The target is a type III effector from Photobacterium ganghwense.

Target sequence: MEAFFTQLKQQPESVSFSQVMQVINDNYAYAPVTFSNGLGKETLTNPAGTNEGSCRIFAFAQLNKLTEAETLACFGEFYRNDVLQHPAGSDHQNIRHFMKYGWAGIKFDDCPLTTKP

Starting minibinder sequence: RSRLARKLEELAILLYYGMDDSPAVRQAAAEFAEEYRREKGVTLTVEEALEIAREVVRRAREAEQ

The predicted pose of the binder on its target:
């Protein structure tokens, strides 16, 4: 994980979505949980078992105290290509909500990640 | 592992955890198709590349049981 965090800090644009999924799955056991993203009327509720890539990334980033910018970089190509190149788009609502509301909007019912033995 | 196998795995991960179609997914499919052409001599369309990767995802989800 140290090499990954160095890459994330120094060259965030080089981080791929598949790399992040592999880092998380290599170091954590995952269990589905419900989480919400955003504030007020625009809060997005993600029922357990849905948006499981977002669930992994937000929990991983929170456990490792990543910045909002570092957390967005963990979405890799989905952030850079799909969201940043299409600011008026309606896809990837968890990314777009996090860009708007940041950490203040992220709430988990339980922790979906546990450290592997 | 071969470059072709790595590109298929990368595409499958985007489909498994992300979305079925998007600019990022289509770019990954094009990269897989390029490695496929280099190694097999056959030019896949993006749609054919996606079809291959979707089958990998389907098998992976079944094997999770």
């Amino acid at each position: 994980m140290e090499a990954f965090f160095t890459q994330l800090k120094q060259q965030p644009e080089s981080v791929s979505f598949s790399q992040v999924m592999q880092v998380i799955n290599d170091n954590y056991a995952y269990a589905p949980v419900t989480f919400s993203n955003g504030l007020g009327k625009e809060t997005l509720t993600n029922p357990a078992g849905t948006n499981e890539g977002s669930c992994r990334i937000f929990a991983f980033a929170q456990l490792n105290k990543l910045t909002e910018a570092e957390t967005l970089a963990c979405f890799g190509e989905f952030y850079r290509n799909d969201v940043l190149q299409h600011p008026a788009g309606s896809d990837h609502q968890n990314i777009r909500h996090f860009m708007k509301y940041g950490w203040a909007g992220i709430k988990f019912d339980d922790c979906p990640l546990t450290t592997k033995p | 592992r071969s470059r072709l196998a790595r590109k298929l795995e990368e595409l499958a991960i985007l489909l498994y955890y992300g979305m079925d179609d998007s600019p990022a997914v289509r770019q990954a499919a094009a990269e897989f198709a390029e490695e496929y052409r280099r190694e097999k001599g056959v030019t896949l369309t993006v749609e054919e590349a996606l079809e291959i990767a979707r089958e990998v995802v389907r098998r992976a989800r079944e094997a999770e049981q």

All structures and binding effects described here are computed predictions, not measurements.

## Variant 1: M19->W

In the starting design, which serves as the parent, loop residue M19 rests against target H92. With M19->W, predicted binding holds about level. The tryptophan reaches target D91 as well as H92, and binder Y17 picks up target E52. However, Y17 loses its hydrogen bond to target N25, and binder I13 leaves target Q22. Gains and losses may cancel, and the mutation is not kept.

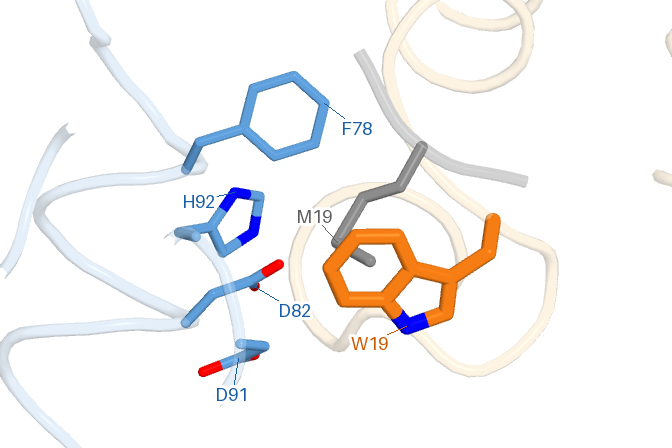
M19->W near target F78, D82, D91 and H92, with the old side chain gray, the new one orange and target residues blue. Dashes in these pictures mark polar contacts in a single prediction; the text goes by what most predictions agree on, which may be fewer bonds.

## Variant 2: G18->N

Binder G18, in helix 1, only grazes target F17 and F78. For G18->N, the predicted call is worse. No reliable binding pose emerges, perhaps because a polar amide fits poorly beside these aromatic rings.

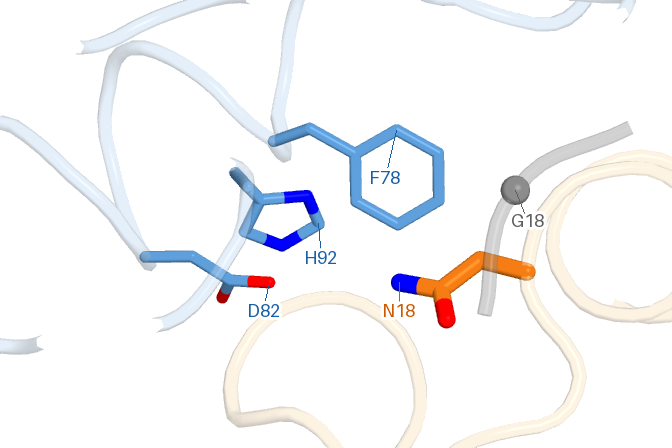
G18->N with target F78, D82 and H92.

## Variant 3: A24->Y

Binder A24, in helix 2, lies against target E77 and F78, and its backbone hydrogen-bonds to target D82. What A24->Y produces is weaker predicted binding. The new contacts are uncertain, but an aromatic ring may be too large for the space a methyl group fills.

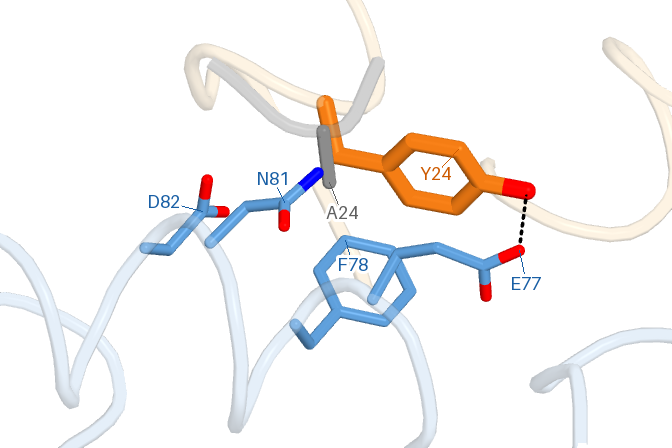
A24->Y with target E77, F78, N81 and D82.

## Variant 4: A24->R

A24->R replaces the same alanine, beside target E77, F78 and D82, with a long, positively charged residue. Predicted binding worsens sharply, leaving no dependable pose. Arginine could in principle pair with the nearby acids, but a close fit seems to matter more than charge.

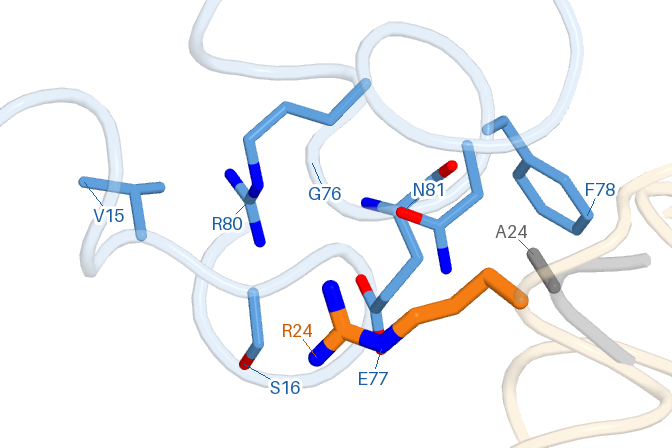
A24->R overlaid on the parent's pose, near target E77, F78, R80 and N81.

## Variant 5: Y17->L

Binder Y17, in helix 1, contacts target F17, M21, G53 and R56 and hydrogen-bonds to target N25. The computed verdict on Y17->L is far worse. The binder cannot be placed with confidence. Leucine is hydrophobic, but probably cannot replace the tyrosine's broad ring and hydroxyl.

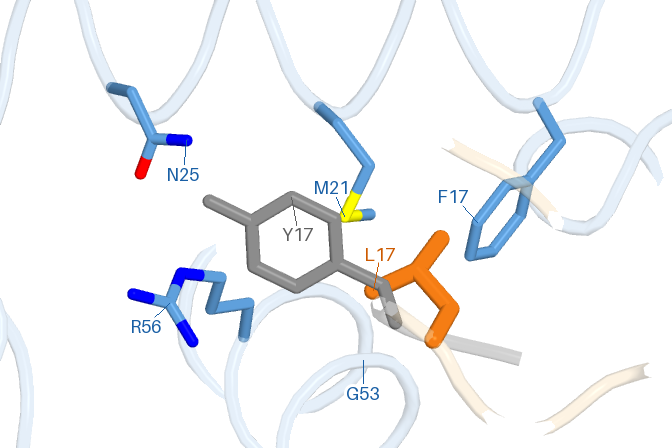
Y17->L overlaid on the parent's pose, near target F17, M21, N25, G53 and R56.

## Variant 6: Y17->R

Y17->R exchanges the tyrosine that spans target F17, M21, N25 and R56 for a flexible cation. It produces much weaker predicted binding, with no trustworthy pose. Arginine can donate hydrogen bonds, but it lacks the aromatic ring and may be repelled by target R56.

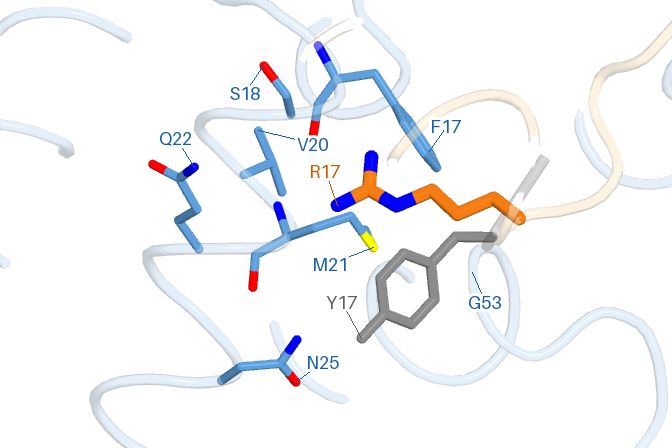
Y17->R overlaid on the parent's pose, near target F17, M21, Q22 and N25.

## Variant 7: G18->F

G18->F puts a ring where the binder's glycine skims target F17 and F78. Modelled binding worsens greatly, and the pose is unresolved. Aromatic neighbors might seem to invite stacking, but there may be no room for it.

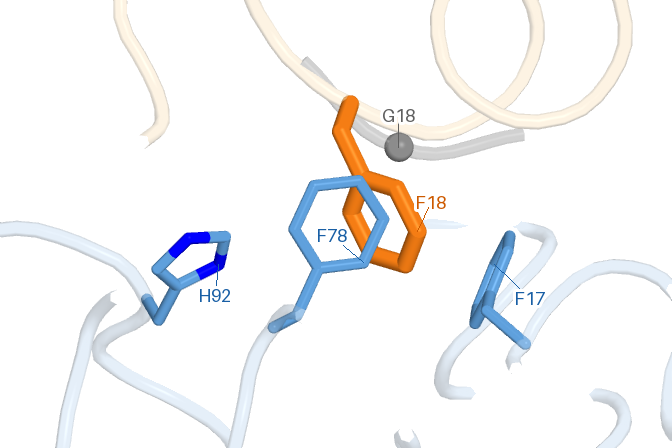
G18->F overlaid on the parent's pose, near target F17, F78 and H92.

## Variant 8: G18->K

G18->K gives the same position, at the edge of target F17 and F78, a flexible, charged side chain. The predicted call is worse. No clear pose results, and flexibility apparently does not make up for the added bulk and charge.

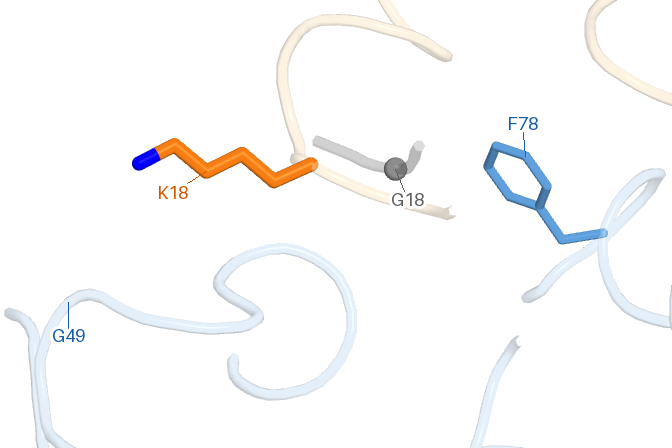
G18->K overlaid on the parent's pose, near target G49 and F78.

## Variant 9: V25->W

Binder V25, in helix 2, leans on target F78. V25->W yields weaker predicted binding. The tryptophan's contacts cannot be assigned reliably, though its large indole may crowd a spot that valine already fills.

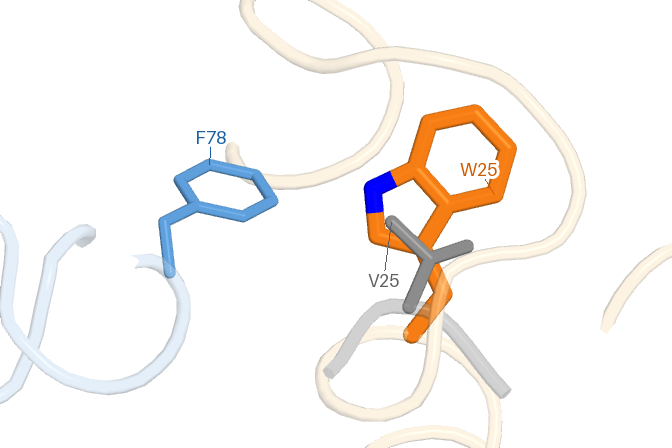
V25->W beside target F78.

## Variant 10: M19->S

M19->S trades the loop methionine that touches target H92 for a small polar residue. Binding is predicted to worsen severely, and no convincing pose is found. Since tryptophan is tolerated here, the position may prefer a nonpolar surface.

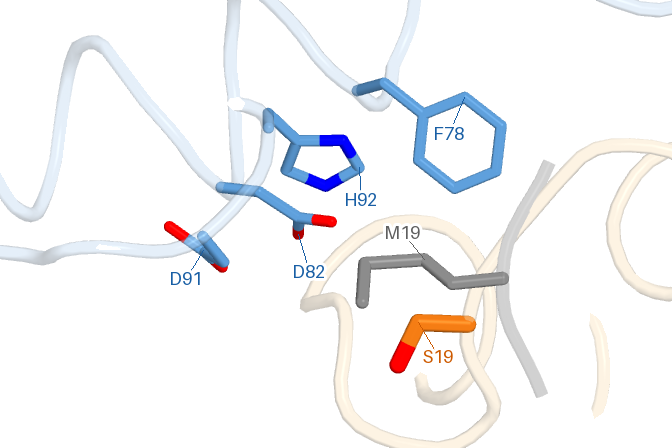
M19->S overlaid on the parent's pose, near target F78, D82, D91 and H92.

## Variant 11: G18->Y

G18->Y adds a hydroxyl-bearing ring where glycine brushes target F17 and F78. The computed call is far worse, and the binder's placement is uncertain. Amide, charged and aromatic replacements all fare poorly, the rings most of all. This suggests tight space, or a backbone shape at the helix end that favors glycine.

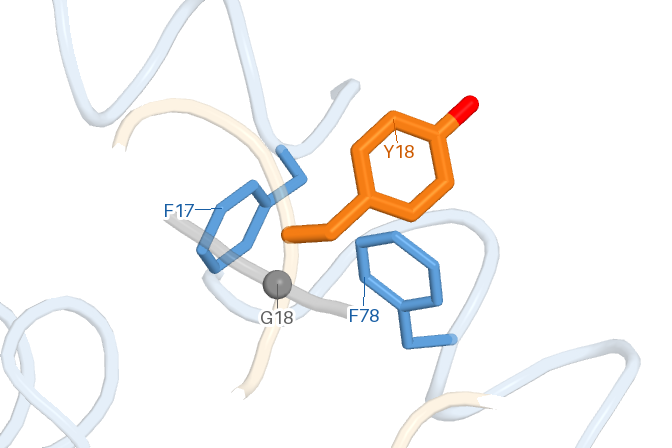
G18->Y with target F17 and F78.

## Variant 12: Y17->N

Y17->N shortens the side chain that contacts target F17, M21, G53 and R56 and hydrogen-bonds to N25. The result is much weaker predicted binding, without a reliable pose. Like leucine and arginine, asparagine offers only part of tyrosine's chemistry, so the site seems to need ring, reach and polar tip together.

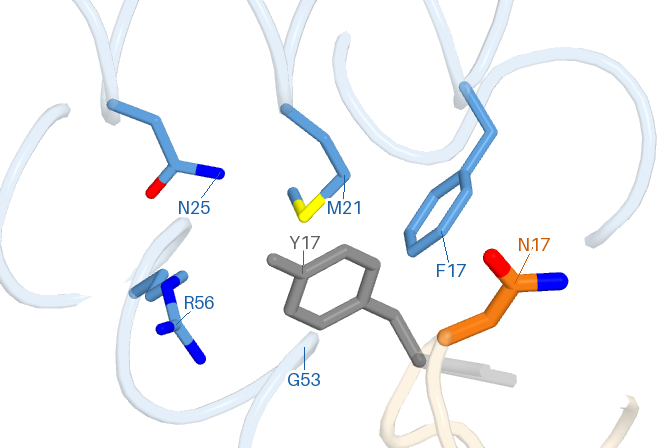
Y17->N with target F17, M21, N25, G53 and R56.

## Variant 13: L14->M

Binder L14, in helix 1, sits against target F17, E77 and F78. With L14->M, predicted binding improves, and this variant becomes the parent. Methionine keeps E77 and F78 but leaves F17, while binder I13 loses target F17 and binder Y17 loses target G53. Lost contacts do not explain a gain, though an unbranched side chain may settle more easily against F78.

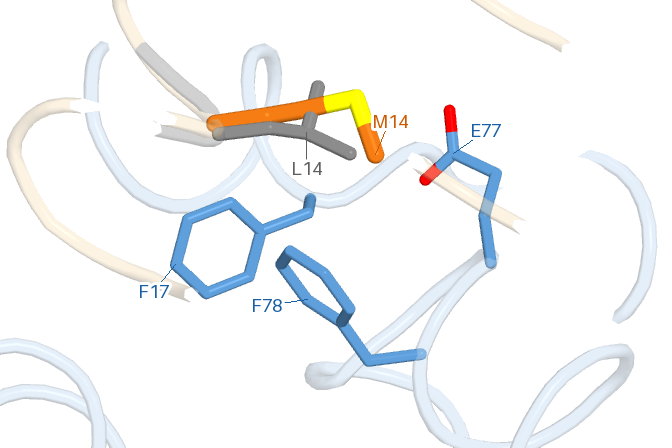
L14->M with target F17, E77 and F78.

## Variant 14: M19->A

In the new parent, binder M19 touches target F78 and H92. For M19->A, the predicted call is better, and the mutation is carried forward. Alanine keeps only F78, so the H92 contact appears dispensable. A methyl group may supply enough nonpolar surface without a long chain to immobilize. That would fit serine's poor showing, although serine is tested in a different parent.

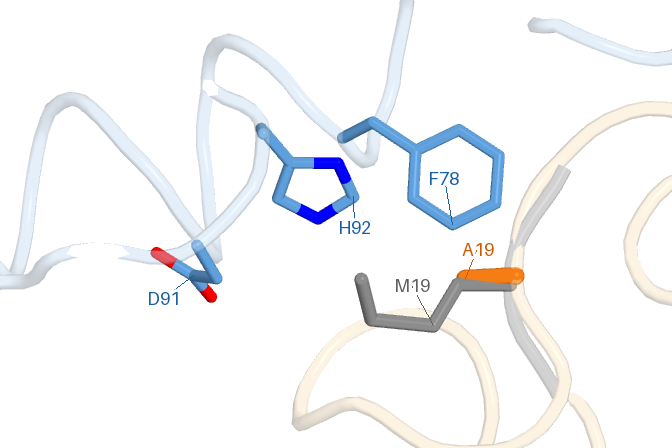
M19->A with target F78, D91 and H92.

## Variant 15: E51->A

Binder E51, in helix 3, makes no lasting contact with the target. What E51->A produces is tighter predicted binding, and the parent takes on the mutation. Alanine has no consistent target partner either, so contacts cannot explain the gain. An indirect effect on helix stability or overall charge is possible.

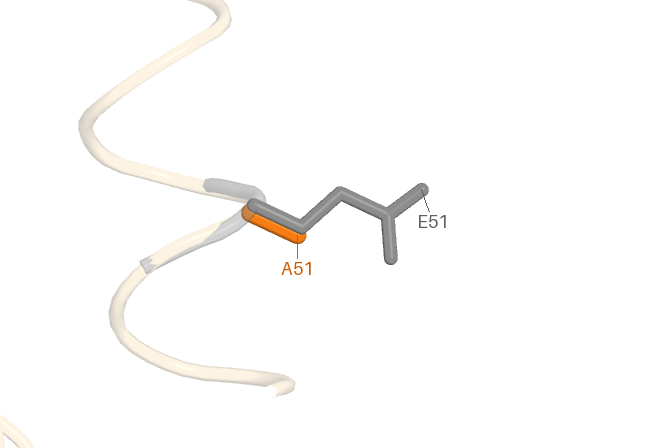
E51->A, with no target residue close enough to draw.

## Variant 16: A33->G

A33->G removes a methyl group from a helix 2 position that has no regular contact with the target. Predicted binding roughly holds, and the parent is unchanged. Glycine also stays out of the interface, and its tendency to loosen helices seems to cost little here.

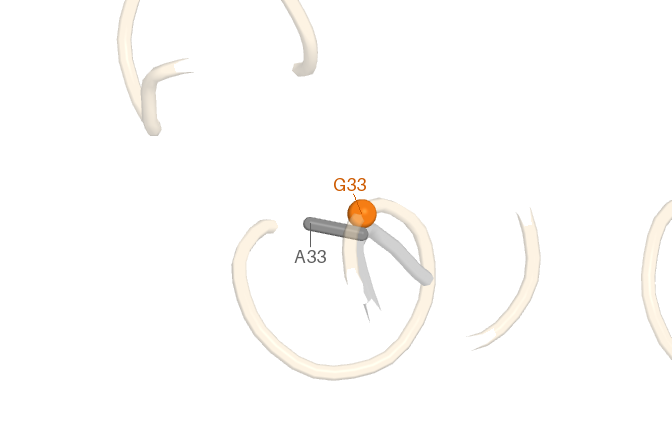
A33->G, with no target residue near enough to show.

## Variant 17: M14->L

M14->L restores the original leucine where the current parent's methionine touches only target F78. The computed verdict is far worse, so methionine stays. Leucine holds F78 and regains target F17, and binder Y17 regains target G53, but binder I13 loses target Q22 and binder A19 loses F78. The branched side chain may shift the binder into a less favorable fit, consistent with methionine's advantage in the starting design.

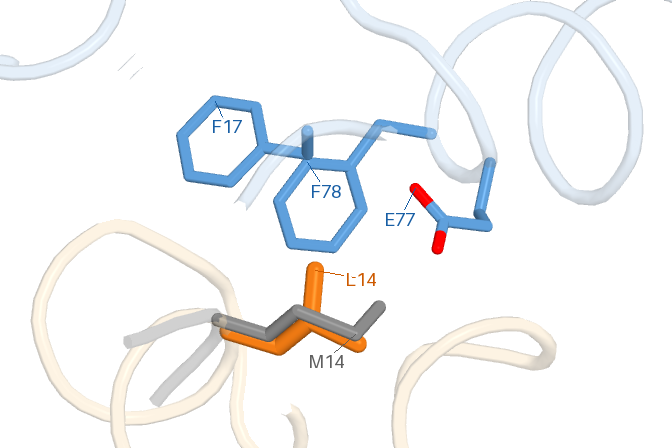
M14->L with target F17, E77 and F78.

## What the predictions favor

The best design carries L14->M + M19->A + E51->A. It is predicted to bind far better than the starting design, and its interface is modelled with confidence.

Final sequence: RSRLARKLEELAIMLYYGADDSPAVRQAAAEFAEEYRREKGVTLTVEEALAIAREVVRRAREAEQ

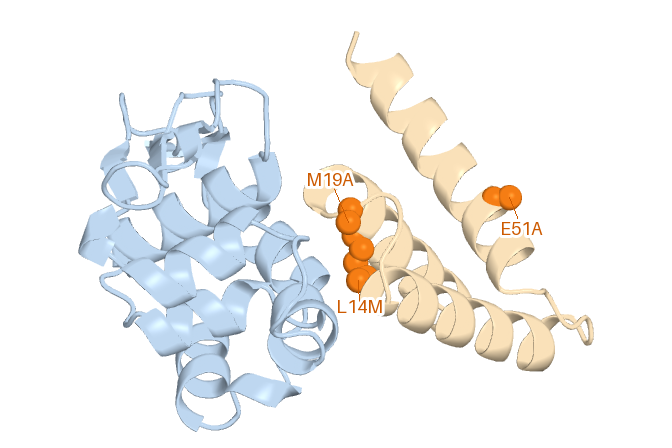
The final complex, with the target pale blue, the binder pale orange and the side chains from L14->M + M19->A + E51->A as orange spheres.

The predictions favor a binder that surrounds target F78 with modest nonpolar side chains: flexible methionine at 14, alanine at 19 and 24, and valine at 25. Next to this cluster, binder S22 and the A24 backbone hydrogen-bond to target D82, while binder P23 meets target D82 and H86.

Along helix 1, they favor tyrosine at 17, which lies against target F17, M21 and R56 and hydrogen-bonds to N25. Binder E10 touches target S18, and binder I13 covers target S18, M21 and Q22. Binder positions 10, 13, 22 and 23 are not varied, so their preferences remain open. Away from the interface, alanine is preferred to glutamate at binder position 51.

The predictions argue against replacing binder G18 or Y17, adding bulk at 24 or 25, placing serine at 19, or returning to leucine at 14. In these models, the target rewards a close, uncrowded fit more than extra contacts.